Side-chain edits in a minibinder against an ArsR family transcriptional regulator

The target was an ArsR family transcriptional regulator with the sequence MPDYPVPDIADVELVEILKAVADPIRLHIISVLADGEPRSKTLDGWRLDVTKSTMSHHFKILREAGLTRTIVDGRNHSIQLRRTELDEKFPGLLAALTAPGADDPSA

The starting minibinder had the sequence HDEDDLGPEEEKEFRRNEEAIDRMSQEEKAATMTVRVAKLHGVASAENFASVIVRLVWNQGKHDLARRLKKMFKPLLKKLKALAAQ

The predicted pose of the binder on its target:
């Protein structure tokens, strides 16, 4: 079984985050995840016109950069922002990358 | 399986894109992201993004980089605001 390793938050650097989200598809993925809810990898709600293999590759890049985690529940694989860790280490960063209406940063 | 294999052309395109990103300086990455945030979420969000990036870099002790970013962001944000007012 493949696993979904994530880097220790202590090893996550701002430059690696910027590198990972410099791609517009990955920035869009982060925006969809902005409310903190896990999203199924197979959900059509990503609103992107790309292949599933392309999406899977983008999810891997985001995970390896330390932005997301993969939650496995039986056959369901979900992607979730590592919001608590990222907000603690990089205050304001996730809110700045995403739309205020999706996850109000003033709250 | 959890991550599908890319076809040969998809793999080439991904590699080319990632190599282009890797070649960008820190300033170029930050500028690119500021423009993308402006396009996706508006100029106010881009202004906030820029200020957050400068603060985070400064708080990491990278004062020289923070000063360079601030100097770069000023004309970039002025241009983005002017475009949004049209």
């Amino acid at each position: 079984m493949p696993d979904y390793p994530v880097p220790d938050i202590a090893d996550v650097e701002l430059v690696e985050i910027l590198k990972a989200v410099a791609d517009p598809i990955r920035l869009h993925i982060i925006s969809v995840l902005a409310d903190g809810e896990p999203r199924s990898k197979t959900l059509d709600g990503w609103r992107l016109d790309v292949t599933k293999s392309t999406m899977s590759h983008h999810f891997k890049i985001l995970r390896e950069a330390g932005l997301t985690r993969t939650i496995v529940d039986g056959r369901n694989h979900s992607i979730q922002l590592r919001r608590t860790e990222l907000d603690e280490k990089f205050p304001g960063l996730l809110a700045a990358l995403t739309a205020p209406g999706a996850d109000d940063p003033s709250a | 399986h959890d991550e599908d294999d890319l076809g040969p052309e998809e793999e080439k395109e991904f590699r080319r894109n990632e190599e282009a990103i890797d070649r960008m300086s820190q300033e170029e990455k930050a500028a690119t992201m500021t423009v993308r945030v402006a396009k996706l979420h508006g100029v106010a969000s881009a202004e906030n993004f820029a200020s957050v990036i400068v603060r985070l870099v400064w708080n990491q002790g990278k004062h020289d980089l923070a000063r360079r970013l601030k100097k770069m962001f000023k004309p970039l944000l002025k241009k983005l605001k002017a475009l949004a007012a049209q």

All structures and binding effects described here came from computation, and none was measured.

(1) The first round tested R36G, which probably bound as well as the starting design. In binder helix 2, Arg36 had hydrogen-bonded to the backbone of target Ala22 and rested against Pro24 and Leu27. Glycine only grazed Leu27, while binder Lys29 gained contact with Ala22. The arginine therefore seemed dispensable, but the start remained the working design.

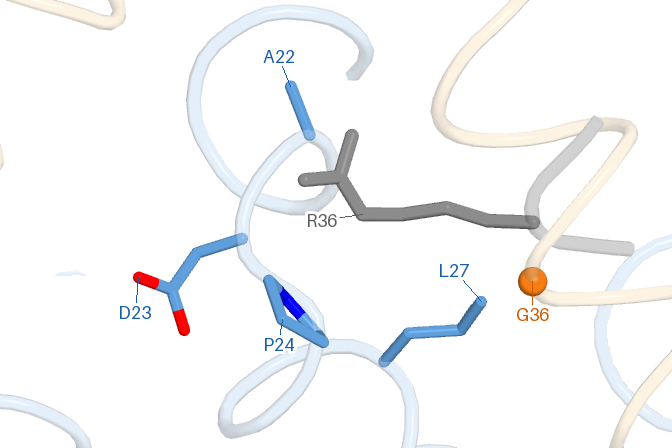
R36G beside target Ala22, Asp23, Pro24 and Leu27, with the old side chain in gray, the new residue in orange and target residues in blue. Throughout, dashed lines are the polar contacts of just the one model drawn; the text counts only contacts that most of the models share.

(2) For Q60E, the predicted effect on binding was neutral. Gln60, in binder helix 3, had only skimmed target Leu14 and Phe90. Glutamate brought a negative charge close to target Glu13, but any repulsion was apparently too small to matter.

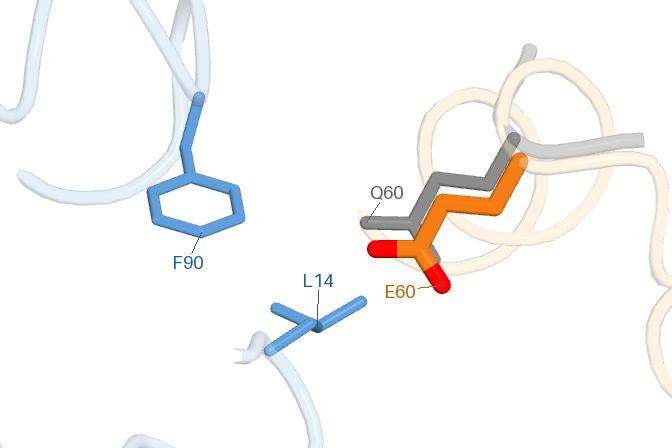
Q60E with target Leu14 and Phe90.

(3) When R55Y was made, the computed affinity slipped. Arg55, in binder helix 3, had donated a hydrogen bond to the backbone of target Pro91, whereas tyrosine found no lasting partner, perhaps because its rigid ring suited that loop less well. Binder Glu10 also lost its hydrogen bond to target Thr54, and a new one from binder Ser45 to target Asp104 evidently did not compensate.

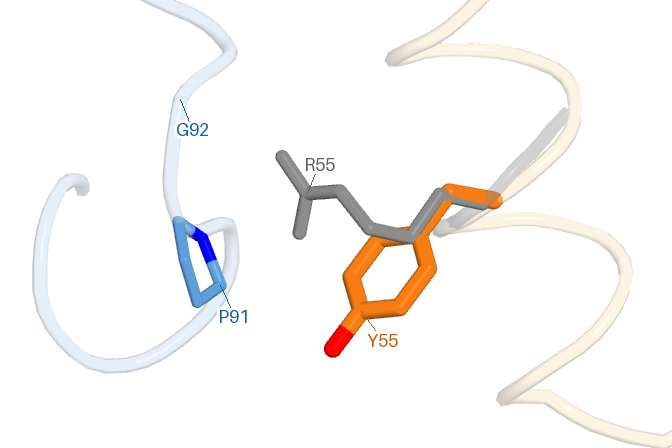
R55Y with target Pro91 and Gly92.

(4) Compared with the working design, E3Q was predicted to be an equally good binder. Glu3, in the binder's N-terminal loop, had lain against target Ser56 and Lys60 and formed a salt bridge with Arg63. Glutamine merely brushed target Lys52 and Ser53, while binder His41 gained a hydrogen bond to the backbone of target Thr98. The salt bridge thus appeared unnecessary.

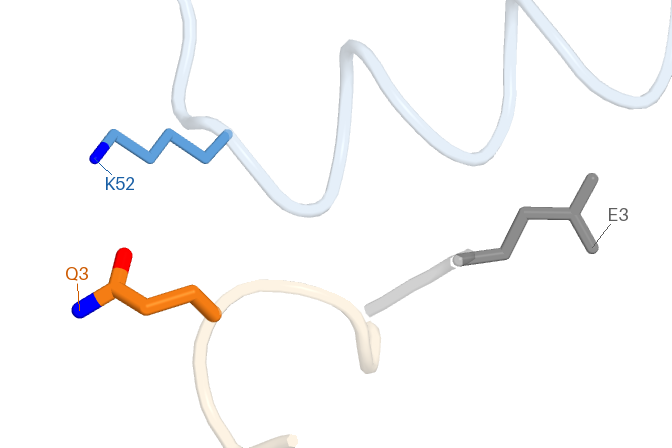
E3Q near target Lys52, with the old binder superimposed on the new pose.

(5) The N48V edit was computed to be strongly destabilizing for binding. Asn48, in binder helix 3, had made only slight contact with target Ala96, yet the variant could not be placed reliably on the target. That contact does not explain so large a loss. The β-branched valine may have disturbed the helix or its packing.

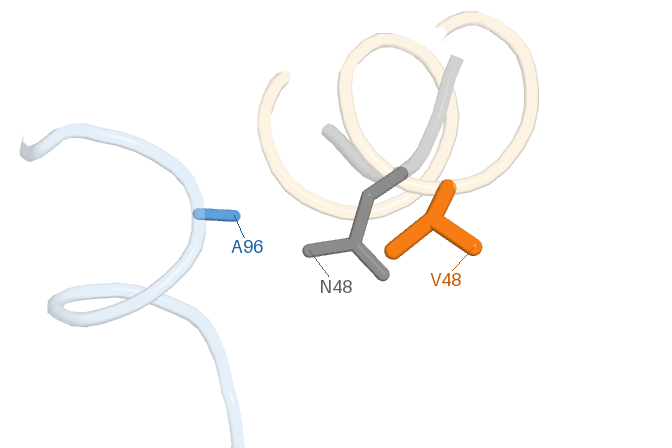
N48V near target Ala96, with the variant superimposed on the earlier design's pose.

(6) With D2L, the predicted affinity was preserved. Asp2, in the binder's N-terminal loop, had grazed target Ser56, and leucine made no persistent contact. Binder Glu3 lost its interactions with target Lys60 and Arg63, again without apparent cost.

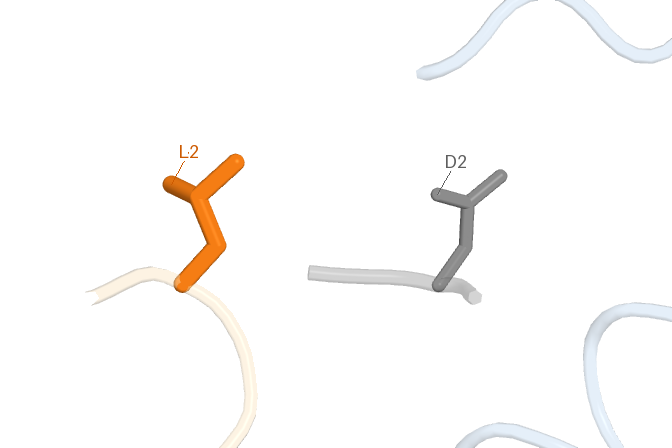
D2L with the old binder superimposed on the new pose and no target residue close enough to draw.

(7) Against the working design, F49K was predicted to be by far the weaker binder. Phe49, in binder helix 3, had sat against target Ala96 and Leu97, and the lysine variant yielded no trustworthy arrangement of the complex. The likely cause was the loss of aromatic packing, together with the cost of burying a charge on a hydrophobic surface.

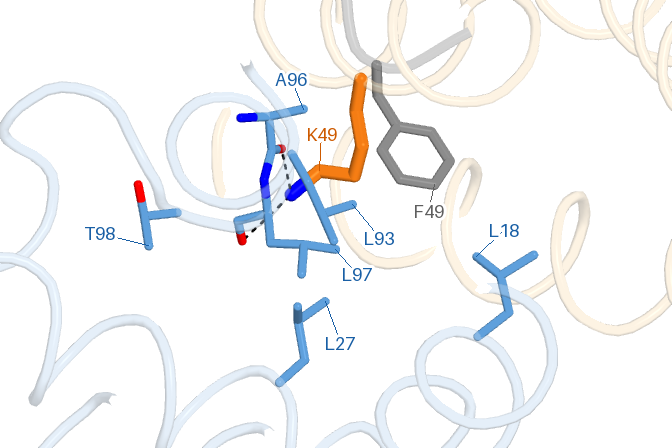
F49K among target Leu18, Leu27, Leu93, Ala96, Leu97 and Thr98.

(8) The modelled verdict on K29E was neutral for binding. Lys29, in binder helix 2, had lain alongside target Lys19. Glutamate contacted both Leu18 and Lys19 but formed no salt bridge, which may be why reversing the charge brought no benefit. Binder Val52 also lost contact with target Ala96.

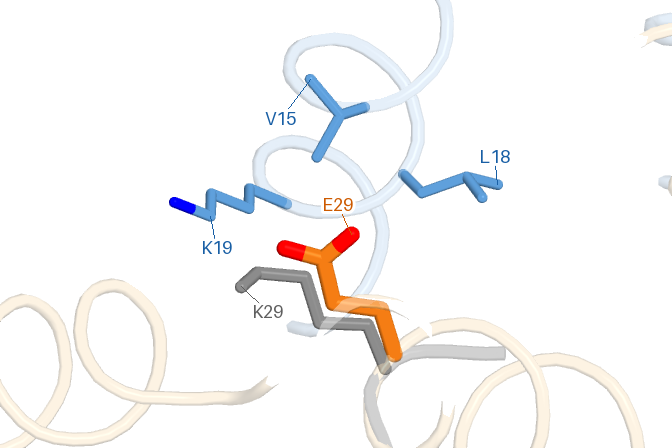
K29E with target Val15, Leu18 and Lys19.

(9) After D5L, the expected affinity held steady. Aspartate and leucine alike made only glancing contact with target Ser53, so this binder loop position seemed to offer a hydrophobic side chain little opportunity for burial.

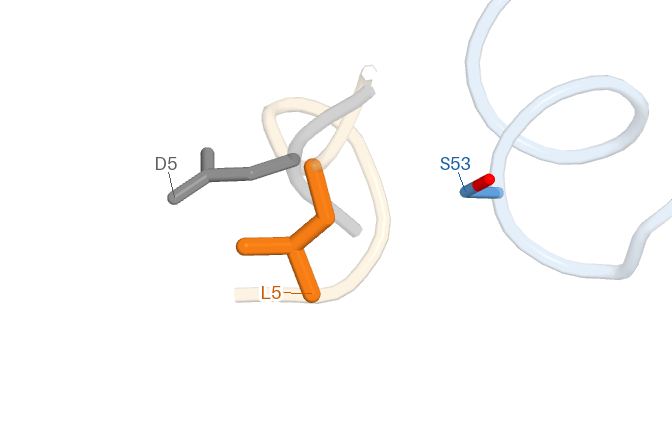
D5L beside target Ser53.

(10) The D22E variant was predicted to bind as well as the working design. Both acids formed a salt bridge from binder helix 1 to target Lys19, suggesting that the pairing tolerated extra length. Elsewhere, binder Glu3 parted from target Lys60 and Arg63, and binder His41 lost its hydrogen bond to the backbone of target Leu97.

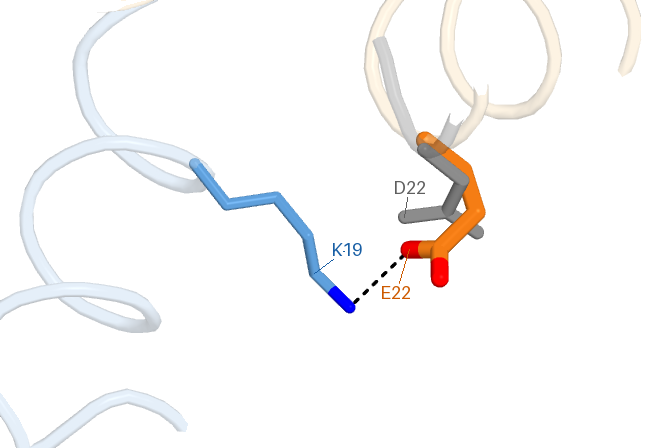
D22E beside target Lys19.

(11) For H41Y, the computed effect on binding was neutral. His41, in binder helix 2, had hydrogen-bonded to the backbone of target Leu97 and Ala99. Tyrosine gave up those bonds but kept the packing against Thr98 and Ala99, so a ring may have been sufficient. Contacts from binder Glu3 to target Lys60 and from binder Glu10 to target Thr54 also disappeared.

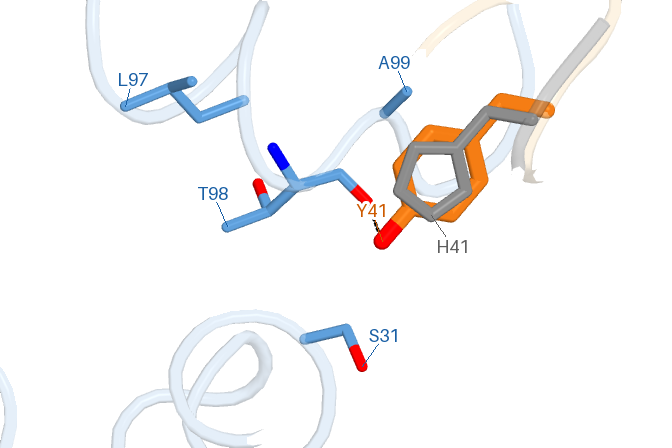
H41Y with target Ser31, Leu97, Thr98 and Ala99.

(12) When D4E was made, the modelled affinity was maintained. Binder Asp4 had no stable partner on the target, whereas the longer glutamate reached target Ser56. Its loop neighbor Glu3 meanwhile lost target Lys60 and Arg63, in what looked like an exchange of minor contacts.

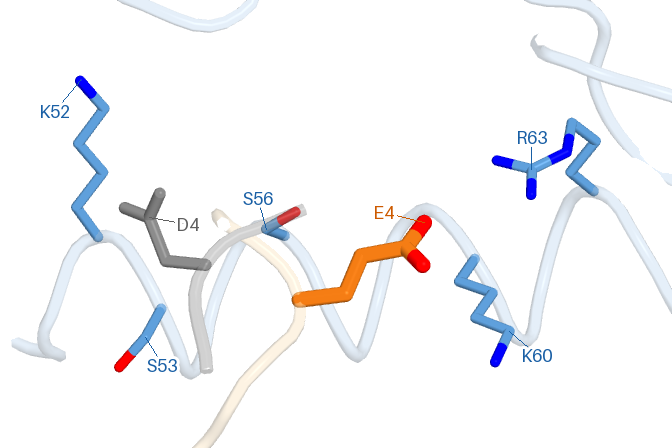
D4E with target Lys52, Ser53, Ser56, Lys60 and Arg63.

(13) Relative to the working design, E3H was expected to bind about equally well. Histidine retained contact with target Lys60 but lost Ser56 and the salt bridge to Arg63. Together with E3Q, this indicated that binder position 3 did not need a negative charge.

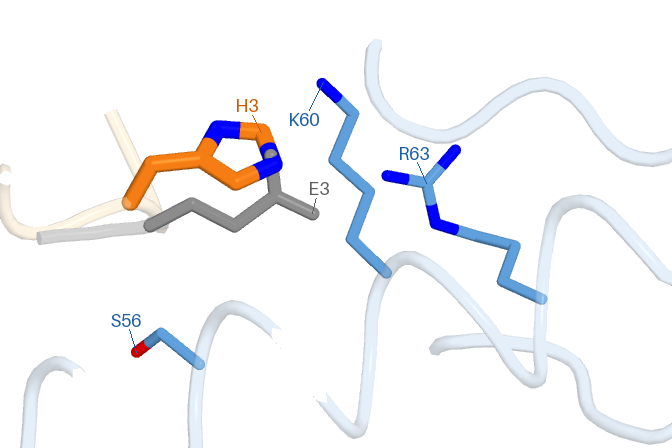
E3H with target Ser56, Lys60 and Arg63.

(14) The Q26Y edit was predicted to stabilize binding and was carried into the working design. Gln26, in binder helix 2, had contacted target Val15, and tyrosine extended across both Val15 and Leu18. Its ring plausibly covered this hydrophobic face of the target helix better than a polar amide could. Binder Asp22 also gained packing against target Lys19, while binder Phe14 lost target Thr54 and binder Glu3 lost target Lys60 and Arg63.

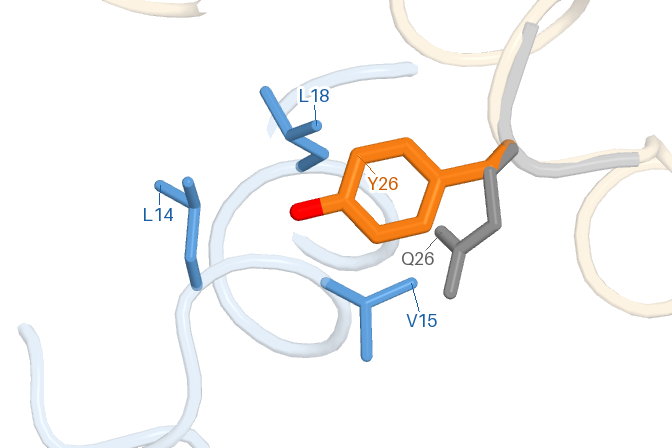
Q26Y with target Leu14, Val15 and Leu18.

(15) With S45Q added to the Tyr26 design, the predicted affinity stayed about the same, and the edit was not kept. Ser45, in binder helix 3, had lightly touched target Ala96 and Ala99, whereas glutamine hydrogen-bonded to the backbone of Ala95 and Ala96. These bonds may have done little more than replace bonds to water.

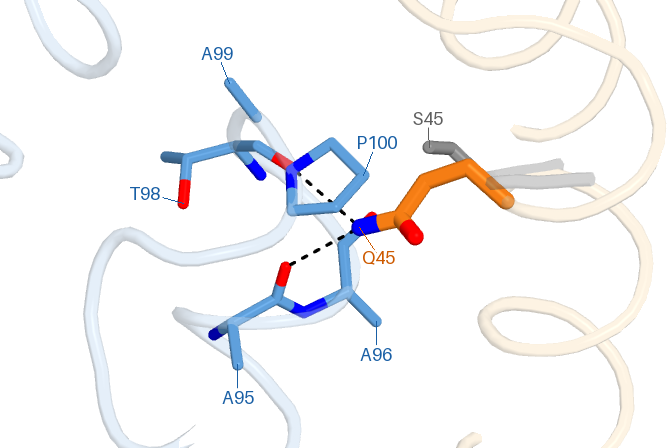
S45Q with target Ala95, Ala96, Thr98, Ala99 and Pro100.

(16) Compared with the working design, M33V was predicted to be the stronger binder, and the edit was carried forward. Met33, in binder helix 2, had rested on target Val21, Ala22 and Leu27. Valine kept Val21 and Ala22 and exchanged Leu27 for Leu18. Binder Thr32 now also met target Ala22, and binder Phe14 regained target Thr54, suggesting that the compact side chain let the surfaces fit more closely.

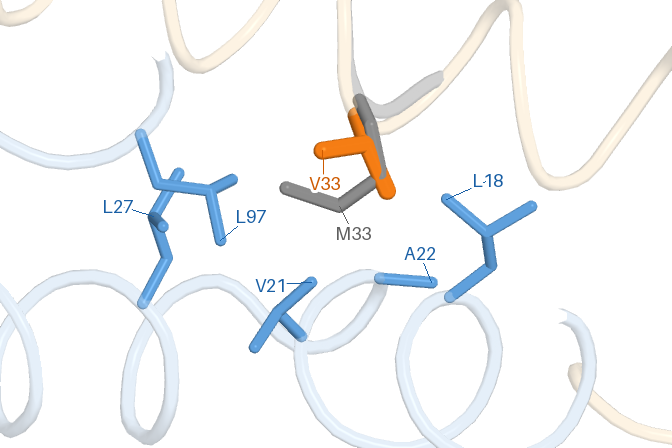
M33V with target Leu18, Val21, Ala22, Leu27 and Leu97.

(17) The computed verdict on I21E was neutral for binding, leaving the working design unchanged. Ile21, in binder helix 1, had contacted target Lys19, Ala22 and Asp23. Glutamate kept Lys19 and formed a salt bridge with target Arg26, but lay near the like-charged Asp23, so gains and penalties may have cancelled. Binder His1 and Asp2 gained contacts around target Asp3 and Tyr4, while binder Glu18 and Asp22 lost packing against target Ile61 and Lys19, respectively.

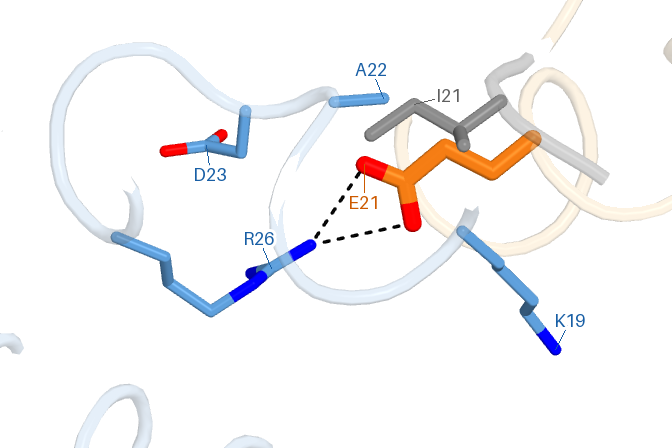
I21E with target Lys19, Ala22, Asp23 and Arg26.

The best design overall combined Q26Y and M33V. It was predicted to bind far better than the start, and its interface was modelled with confidence. Its sequence was HDEDDLGPEEEKEFRRNEEAIDRMSYEEKAATVTVRVAKLHGVASAENFASVIVRLVWNQGKHDLARRLKKMFKPLLKKLKALAAQ

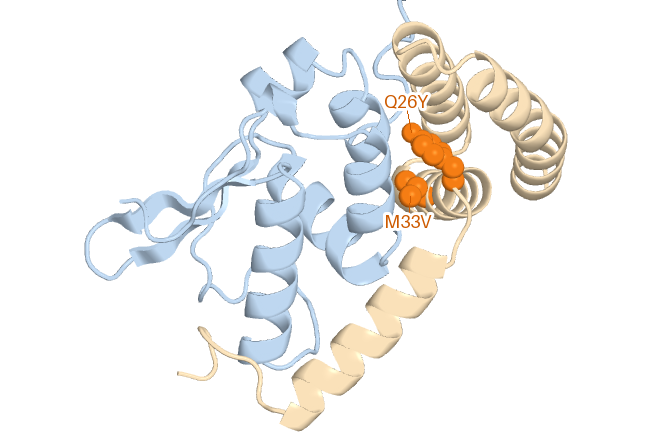
The whole final complex, with the target in pale blue, the binder in pale orange and the side chains that differ from the start as orange spheres.

Taken together, the predictions favored close hydrophobic coverage of the target's helices. An aromatic ring at binder position 26 suited target Val15 and Leu18, and a compact nonpolar side chain at position 33 suited Leu18, Val21 and Ala22. Binder Phe49 covered target Leu93, Ala96 and Leu97 and appeared to need its hydrophobic character. Binder Leu40, Val52, Ile53 and Leu56 extended this surface, and Phe14 lay against target Thr54, His57, His58 and Ile61, although these positions were never varied.

Among the polar positions, the predictions favored keeping binder Asn48 over valine and Arg55 over tyrosine, even though neither was a main contact in the final model. Either acid served at binder position 22, opposite target Lys19, and either histidine or tyrosine at position 41. Edits to the binder's N-terminal loop brought no predicted gain, nor did new polar bonds from positions 21 and 45. The changes that the predictions most strongly disfavored were valine at binder position 48 and a charged lysine in place of Phe49.